Editing a nanobody against a basic, partly greasy site on formamidase

The site poses a mixed chemical problem. Much of its rim is basic, with Lys52, Lys55, Arg95, Arg115, Arg119, Arg123 and Lys153 all within reach of a binder, and these side chains call for acids or hydrogen-bonding groups. Between them lies a less polar patch formed by Tyr57, Val104, Leu113 and Tyr125, which offers little to a polar side chain. Along one edge, around Leu189 to Val195, the target also exposes backbone groups that can form hydrogen bonds. A binder has to satisfy all three kinds of surface at once.

The target is formamidase, and the sequence used may be one domain of it. Every structure and binding outcome described here comes from computer prediction; none has been measured at the bench.

Target sequence: MRSFAWFKPNQIRIPIRPFTGECGVARGLPGSFSTIPPYRTGGNIDTKYLTKGSKLYLPIECEGALFSIGDGHAAQGDGEVCGTAIETPVVVSVRLTVIRGESVSHVTSPCLLTRTEDRSSTRYYSVLGIADDMREATKQAVRQMIAYLVQNKQLTREEAYMLCSVAVDIRATQVVDMPNYTVGAFLPLNIFANVETK

The binder is a nanobody, numbered sequentially along the chain rather than by an antibody scheme.

Starting binder: QVQLQESGGGLVQAGGSLRLSCAASGSNGRLYEAGWYRQAPGKQRELVAHSPDEDTTDYADSVKGRFTISRDNAKNTVYLQMNSLKPEDTAVYYCNAILRYSPLNYNDYWGQGTQVTVSS

Predicted complex (target, then binder):
């Protein structure tokens, strides 16, 4: 399959699934900002799901967007609990596209199209809630998922909320980049079987 | 109603070739990502070949060099060319496709499967 990194030689090996821990666009507010916490425009988001073949959607807050990417990680647990991932140099090819209009008006925080496990048959649409409180970050993620479902899957708010309860996974995707926590809501896309969603 | 229709399966002797097709119908979405999976009796479904976007492909180790995934985005169709077939390739083959409807709106669909049988 893929390479491993030895956590403890000849005893504990960790599957490598490279991703970039940092990916973002500039904030719209004046001044300088710490690079340690993530923001609604991305940055140090440290989500292990931003892997090859993923799409990342970031709200643009200033002219020219000013995209940045880096901080290659070979492996990481959800949460990154001691602040440590296995670091690796990476070469990253990205395609940048600007999307305008009402179809993306609900995007106020980073969103992803990705897989939660390598070679999984299921794709997920994910939204990241980012706040200085885990409960608030979770609320943000759920509210944004509801907005997505209402807009794109023709559900009422009540139906979308119920769907979140039965089908959307909530994951702490990083809990160490103070002052902000990141909670991802993950919607499996294979639950919309055999129906046109438009 | 969206439907993925596989075709091209059947019985073939070892060393032979087959070409599977999978066409999406009943949909205004466009093919974004596609894959072929297979399931032999008593085994779990496994990935065979994967086209995550227009520029990349990925294959299970057991089929590298023998199988080729390709696609025709204009027809919302994905193909699997299977060469040098072995009895171990005997399985039901399933098409998986993700269709894109708008910048953030995707759905993931599965076909019903087509039987491939490779006789020794």
């Amino acid at each position: 399959m893929r390479s491993f990194a030895w956590f403890k030689p000849n005893q504990i090996r960790i599957p490598i699934r490279p991703f970039t821990g940092e990916c973002g666009v500039a904030r719209g507010l004046p001044g300088s900002f710490s690079t340690i916490p993530p923001y609604r425009t991305g940055g140090n988001i440290d989500t292990k799901y931003l892997t090859k073949g993923s799409k990342l959607y970031l709200p643009i807050e200033c002219e020219g967007a000013l995209f940045s990417i880096g901080d290659g990680h070979a492996a990481q647990g959800d949460g990154e609990v001691c602040g440590t991932a296995i670091e690796t140099p990476v070469v990253v090819s990205v395609r940048l596209t600007v999307i305008r209009g009402e179809s993306v008006s609900h995007v106020t925080s980073p969103c992803l199209l990705t897989r939660t496990e390598d070679r999984s048959s299921t794709r997920y649409y994910s939204v990241l809630g980012i706040a200085d409180d885990m409960r608030e970050a979770t609320k943000q993620a759920v509210r944004q998922m509801i907005a997505y479902l209402v807009q794109n899957k023709q559900l009422t708010r009540e139906e979308a909320y119920m769907l979140c309860s039965v089908a959307v996974d909530i994951r702490a995707t990083q809990v160490v980049d103070m002052p902000n926590y990141t909670v991802g809501a993950f919607l499996p896309l294979n639950i919309f079987a055999n129906v046109e969603t438009k | 109603q969206v439907q993925l229709q596989e075709s091209g399966g059947g019985l073939v002797q070892a060393g032979g070739s087959l070409r599977l097709s999978c066409a999406a119908s009943g949909s205004n979405g466009r093919l974004y990502e596609a894959g072929w999976y297979r399931q032999a009796p008593g085994k779990q479904r496994e990935l065979v070949a994967h086209s995550p976007d227009e520029d990349t492909t990925d294959y299970a180790d057991s089929v590298k060099g023998r199988f080729t995934i390709s696609r025709d985005n204009a027809k919302n169709t994905v193909y699997l060319q299977m060469n040098s077939l072995k009895p171990e390739d005997t399985a039901v083959y399933y098409c998986n496709a993700i269709l894109r409807y708008s910048p953030l709106n995707y759905n993931d669909y599965w076909g019903q499967g087509t039987q491939v049988t490779v006789s020794s």

In the starting model, the third binding loop (CDR3) does most of the work. Binder Leu104 sits against target Tyr57, Val104 and Tyr125, while binder Tyr106 hydrogen-bonds to Lys55 and Tyr57 and touches Leu113. Binder Asn105 and Asn107 both reach Lys153, and Asp108 pairs backbone to backbone with Leu189. In CDR1, binder Glu33 forms salt bridges with Arg115 and Arg123. In CDR2, binder Asp58 does the same with Arg119.

The first edit, p.Asn28Gly, is in CDR1 and removes a polar side chain. This mutant scores level with the parent, which stays unchanged. Asn28 has no steady contact with the target, and neither does Gly28, so the result probably reflects a position outside the working interface. Small contacts made elsewhere by binder Tyr37 and His50 disappear without a visible cost.

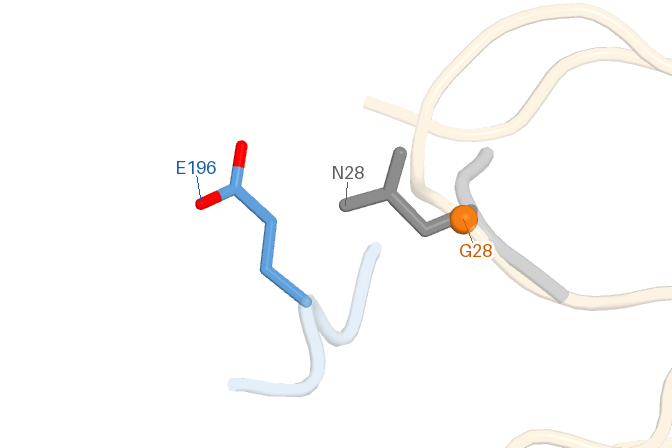
Close-up of p.Asn28Gly, with the old side chain in gray, the new residue in orange and the target's Glu196 in blue. Throughout, dashed lines are the polar contacts of just the one model drawn; the description keeps to bonds found in a majority of the models.

Next comes p.Glu33Asp, which keeps the acid in CDR1 but shortens it by one carbon. The mutant scores above the parent, and the edit is carried forward. Glu33 bridges target Arg115 and Arg123; Asp33 keeps Arg123 and exchanges Arg115 for Lys55. The shorter acid may simply suit this basic cluster better, but the whole binder also shifts. Binder Asp53 gains a salt bridge with Arg95 while Asp58 loses its bridge to Arg119, so the gain cannot be pinned on residue 33 contacts alone.

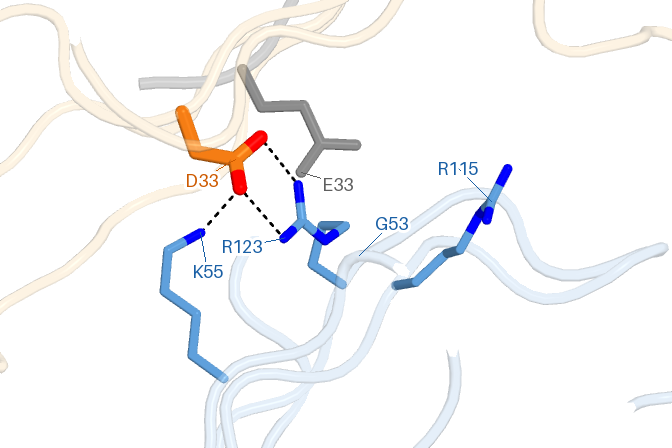
Close-up of p.Glu33Asp, with the target's Gly53, Lys55, Arg115 and Arg123.

With Asp33 now in the parent, p.Asn107Trp puts a large aromatic ring in CDR3. The mutant scores below the parent and is dropped. Asn107 hydrogen-bonds to Lys153 and to the backbone of Phe192, and also touches the Phe192 ring. Trp107 keeps only packing contacts, against Lys153 and Phe192. The binder moves again, and Asp33 loses its bridge to Lys55. A likely reason is that so large a side chain cannot be seated here without disturbing its neighbors.

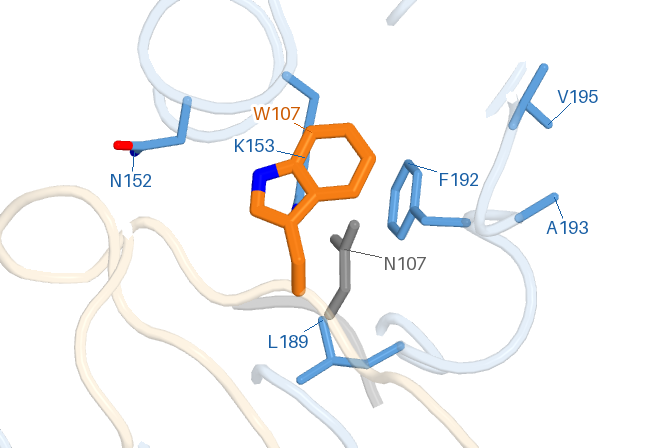
Close-up of p.Asn107Trp, with the target's Asn152, Lys153, Leu189, Phe192, Ala193 and Val195.

At the same position, p.Asn107Gln keeps the amide and adds one carbon. It scores far below the parent, which is retained. Gln107 still touches Phe192, but its hydrogen bond now goes to the backbone of Ala193, and the one to Lys153 is gone. Nearby, binder Asp108 loses its backbone pairing with Leu189. The extra length may misplace the amide, though these contact changes look modest for so large a predicted drop.

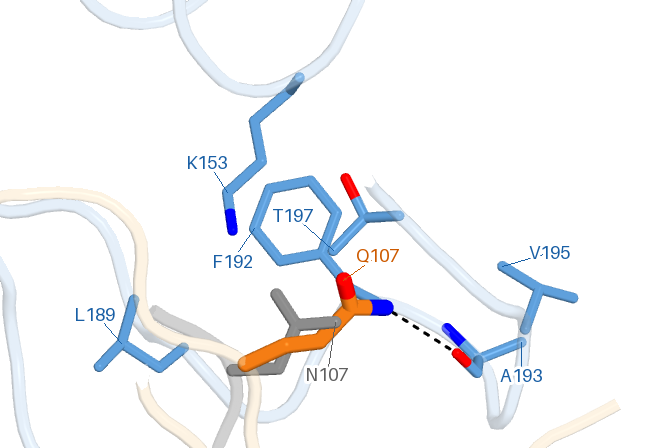
Close-up of p.Asn107Gln, with the target's Lys153, Leu189, Phe192, Ala193, Val195 and Thr197.

The edit p.Leu104Gln replaces a greasy CDR3 side chain with a polar one of similar length. This mutant, too, scores far below the parent and goes no further. Leu104 rests against target Tyr57 and Val104. Gln104 touches Tyr57 and Tyr125 and even gains hydrogen bonds to His106 and Tyr125, while the backbone bond to Tyr148 survives. The new bonds evidently do not compensate in the prediction, perhaps because a polar amide is poorly matched to this largely nonpolar patch.

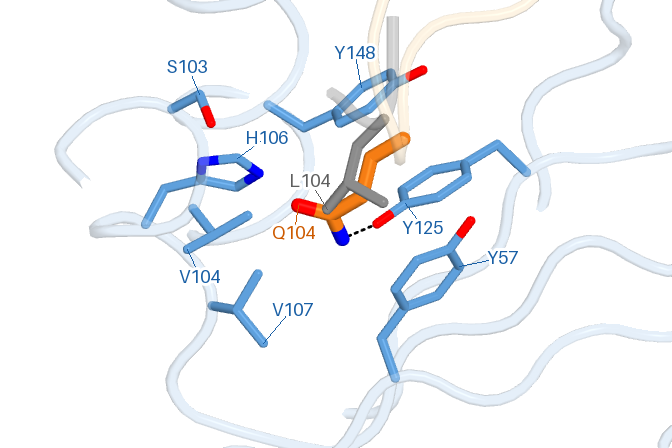
Close-up of p.Leu104Gln, with the target's Tyr57, Ser103, Val104, His106, Val107, Tyr125 and Tyr148.

A smaller change, p.Ser102Thr, adds a methyl group in CDR3. The mutant scores about the same as the parent, so nothing is carried forward. Both Ser102 and Thr102 make only slight contact with target Asn152, which leaves the added methyl little to gain or spoil. Hydrogen bonds from binder Asn107 and Tyr109 to the Phe192 backbone drop out, with no clear effect on the score.

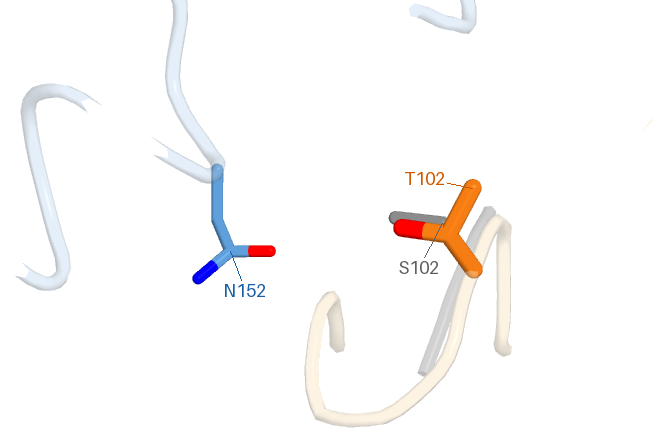
Close-up of p.Ser102Thr, with the target's Asn152.

The edit p.Tyr106Phe removes one hydroxyl and leaves the ring in place. The mutant scores above the parent and becomes the new parent. Tyr106 hydrogen-bonds to target Tyr57 and lies on Leu113. Phe106 gives up that bond but contacts Tyr57, Leu113, Tyr125 and Leu189, and its backbone still bonds to Lys153. The less polar ring probably fits these greasy and aromatic neighbors better. Binder Tyr32 also picks up a hydrogen bond to Tyr57.

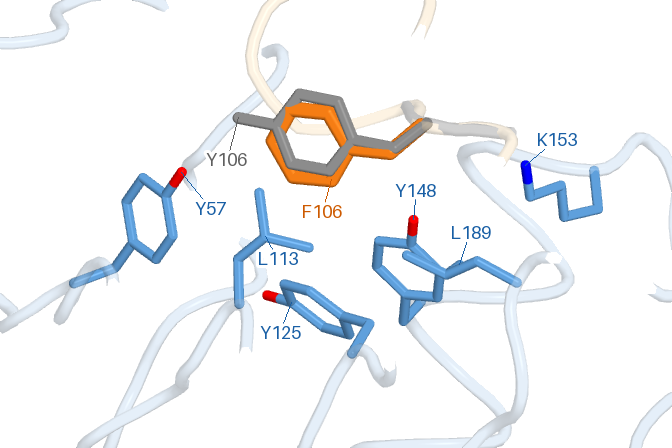
Close-up of p.Tyr106Phe, with the target's Tyr57, Leu113, Tyr125, Tyr148, Lys153 and Leu189.

The parent now carries Asp33 and Phe106, and p.Asn107Val tests a compact nonpolar side chain in CDR3. The mutant scores level with the parent, which stays. Val107 keeps the contact with target Phe192 but loses the hydrogen bonds to Lys153 and to the Phe192 backbone. Neither bond therefore looks essential in the prediction; the retained contact between nonpolar groups may make up for them.

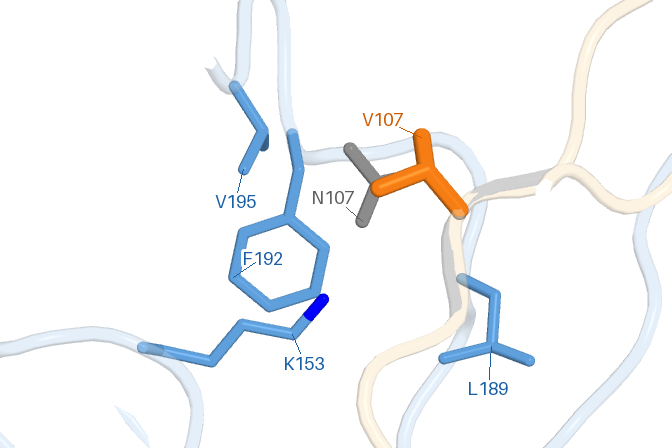
Close-up of p.Asn107Val, with the target's Lys153, Leu189, Phe192 and Val195.

With p.Tyr101Gln, an aromatic ring in CDR3 gives way to a flexible amide. There is no real change in score, and the parent is kept. Tyr101 lies against target Thr197, whereas Gln101 makes only light contact with Glu196 and Thr197. The ring appears to contribute little at this outer edge. Other contacts shift as well: binder Val2 gains a backbone pairing with Asn194, while Asn107 loses its contacts with Phe192.

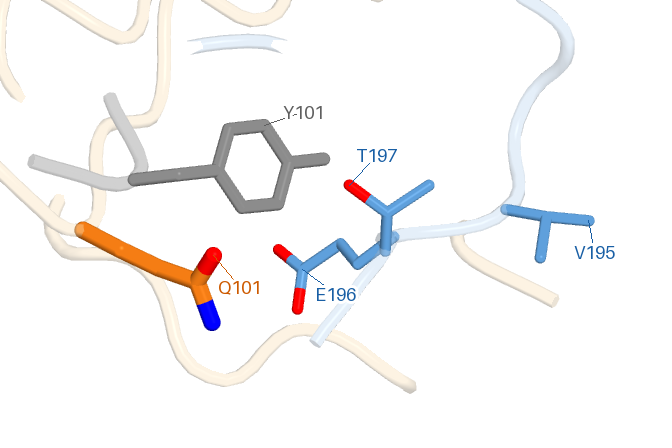
Close-up of p.Tyr101Gln, with the target's Val195, Glu196 and Thr197.

The edit p.Asn105Val swaps a CDR3 amide for a nonpolar side chain of similar size. The mutant scores below the parent and is set aside. Asn105 hydrogen-bonds to the backbone of target Asn152 and to Lys153. Val105 still touches Asn152 but can form neither bond. Losing both polar partners at once is a plausible reason for the drop, although binder Phe106 also loses its contact with Tyr57.

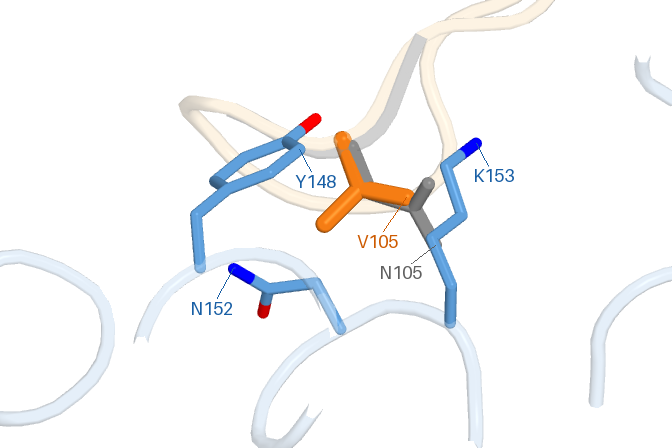
Close-up of p.Asn105Val, with the target's Tyr148, Asn152 and Lys153.

Near the end of CDR3, p.Tyr109Ile replaces an aromatic side chain with a branched aliphatic one. The mutant scores about level with the parent, which is unchanged. Tyr109 hydrogen-bonds to the backbone of target Phe192, while Ile109 has no steady contact at all. That single bond seems to add little to the predicted binding.

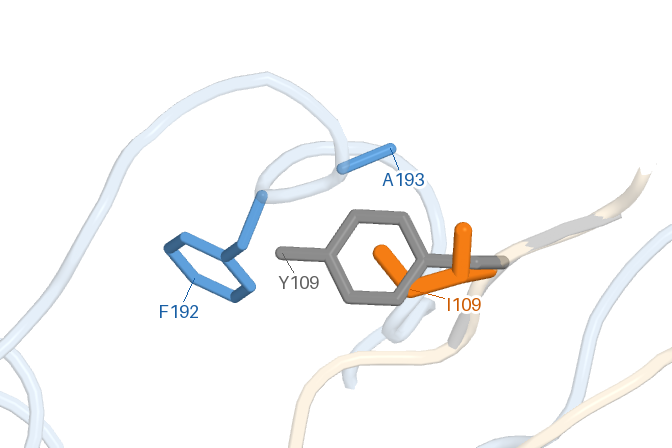
Close-up of p.Tyr109Ile, with the target's Phe192 and Ala193.

At the same residue, p.Tyr109His brings in a smaller, more polar ring. Again the score matches the parent's, and the edit is not kept. His109 grazes Phe192 and Ala193 without the hydrogen bond that Tyr109 makes to the Phe192 backbone. As with isoleucine, the prediction seems indifferent to losing this bond.

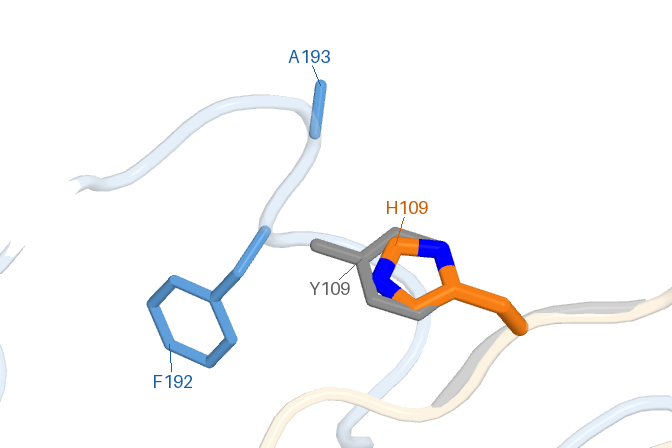
Close-up of p.Tyr109His, with the target's Phe192 and Ala193.

Returning to residue 107, p.Asn107His offers a ring that can still hydrogen-bond. This mutant also ranks alongside the parent, so Asn107 remains. His107 keeps the bond to target Lys153 and the contact with Phe192, losing only the bond to the Phe192 backbone. Holding on to the main partners may be why the swap is tolerated. Binder Asp108 loses its backbone pairing with Leu189 here too, so that loss alone does not account for the steep fall seen with glutamine.

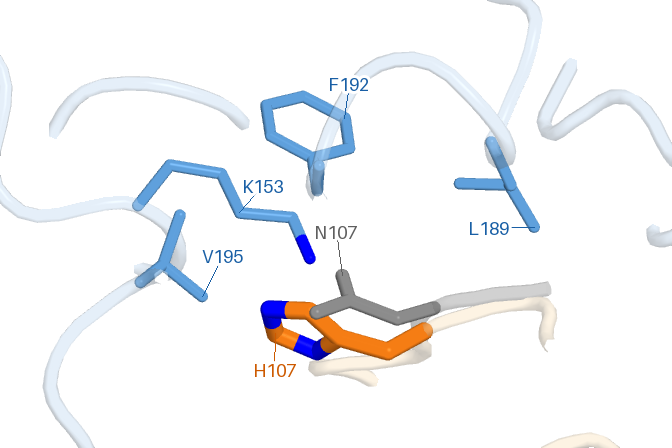
Close-up of p.Asn107His, with the target's Lys153, Leu189, Phe192 and Val195.

The edit p.Pro103Ala trims a CDR3 side chain to a single methyl. The mutant scores much as the parent does, and the proline is retained. Pro103 sits on target Ile99; Ala103 only brushes Ile99, Ser103 and Val104. The proline's extra bulk probably buys little here.

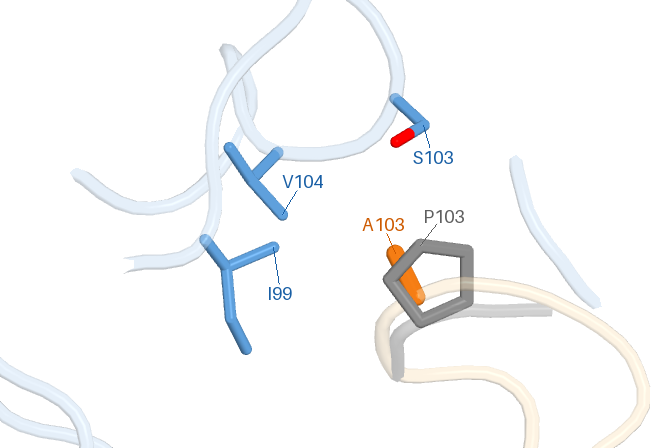
Close-up of p.Pro103Ala, with the target's Ile99, Ser103 and Val104.

At the base of CDR3, p.Ile98Gln exchanges a greasy side chain for a polar one. The mutant scores far below the parent and is rejected. Ile98 lies against target Arg123. Gln98 keeps that contact and adds Leu113, so a simple count of neighbors would not predict the fall. The polar amide may be the problem in this spot, but the contacts do not show it directly. Elsewhere, binder Phe106 loses Tyr57, and so does Tyr32.

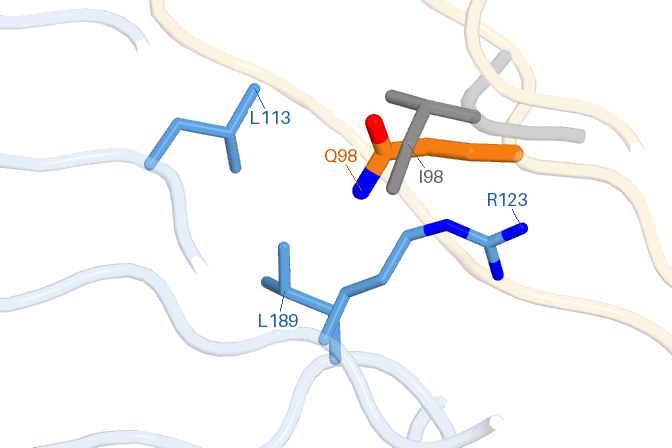
Close-up of p.Ile98Gln, with the target's Leu113, Arg123 and Leu189.

The same residue is then cut back in p.Ile98Ala, which stays nonpolar but loses most of its bulk. The mutant scores above the parent, and the edit is carried forward. Ala98 still touches target Arg123. Binder Asp33 now also contacts Arg123 closely and bonds to it through its backbone, while the backbone of binder Val2 bonds to Asn194. A smaller side chain may let the neighboring parts settle closer, even though Tyr32 loses its bond to Tyr57 and binder Asp55 its bridge to Arg95.

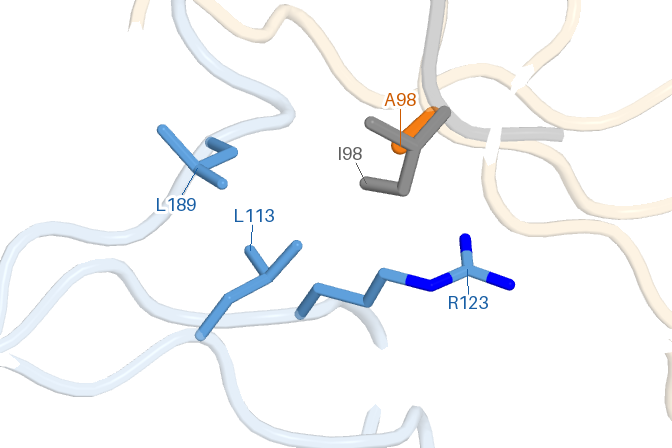
Close-up of p.Ile98Ala, with the target's Leu113, Arg123 and Leu189.

The best design overall is therefore p.Glu33Asp/p.Ile98Ala/p.Tyr106Phe. It scores far above the starting binder, and the model is confident of its predicted interface.

Final binder: QVQLQESGGGLVQAGGSLRLSCAASGSNGRLYDAGWYRQAPGKQRELVAHSPDEDTTDYADSVKGRFTISRDNAKNTVYLQMNSLKPEDTAVYYCNAALRYSPLNFNDYWGQGTQVTVSS

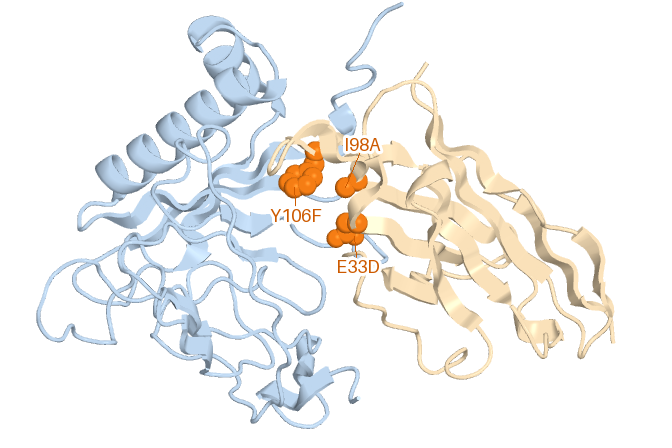
The whole final complex, with the target in pale blue, the binder in pale orange and the side chains that differ from the start shown as orange spheres.

For this target, the predictions favor a binder that sorts its chemistry by place. Facing the basic cluster, they favor a short acid at residue 33: in the final model Asp33 bridges Lys55 and Arg123, with Asp53 on Arg95, Asp58 on Lys52 and Arg115, and Asp108 on Arg123 adding to the charge match. Only residue 33 was tested among these, and its gain came with a shift of the whole binder.

Over the greasy patch, the predictions favor leucine at 104 and phenylalanine at 106. Glutamine at 104 costs a great deal even when it finds new hydrogen bonds, and the hydroxyl at 106 is better left out. Residue 98 favors a small nonpolar side chain, with alanine above isoleucine and glutamine far below both.

Polar groups still earn a place where they meet polar partners. Asparagine at 105, bonded to Lys153 and the Asn152 backbone, is worth keeping over valine. Residue 107 is harder to read: asparagine, valine and histidine score alike, tryptophan does worse and glutamine much worse, so no single contact explains the pattern. The two poor edits were also tried before Phe106 and the two tolerated ones after it. Tryptophan and glutamine are best avoided there.

Residues 28, 101, 102, 103 and 109 tolerate the edits tried, which makes them reasonable places to change for other purposes. What to avoid most is a polar amide set against the nonpolar patch, or a hydrogen bond counted as a gain without asking what it displaces.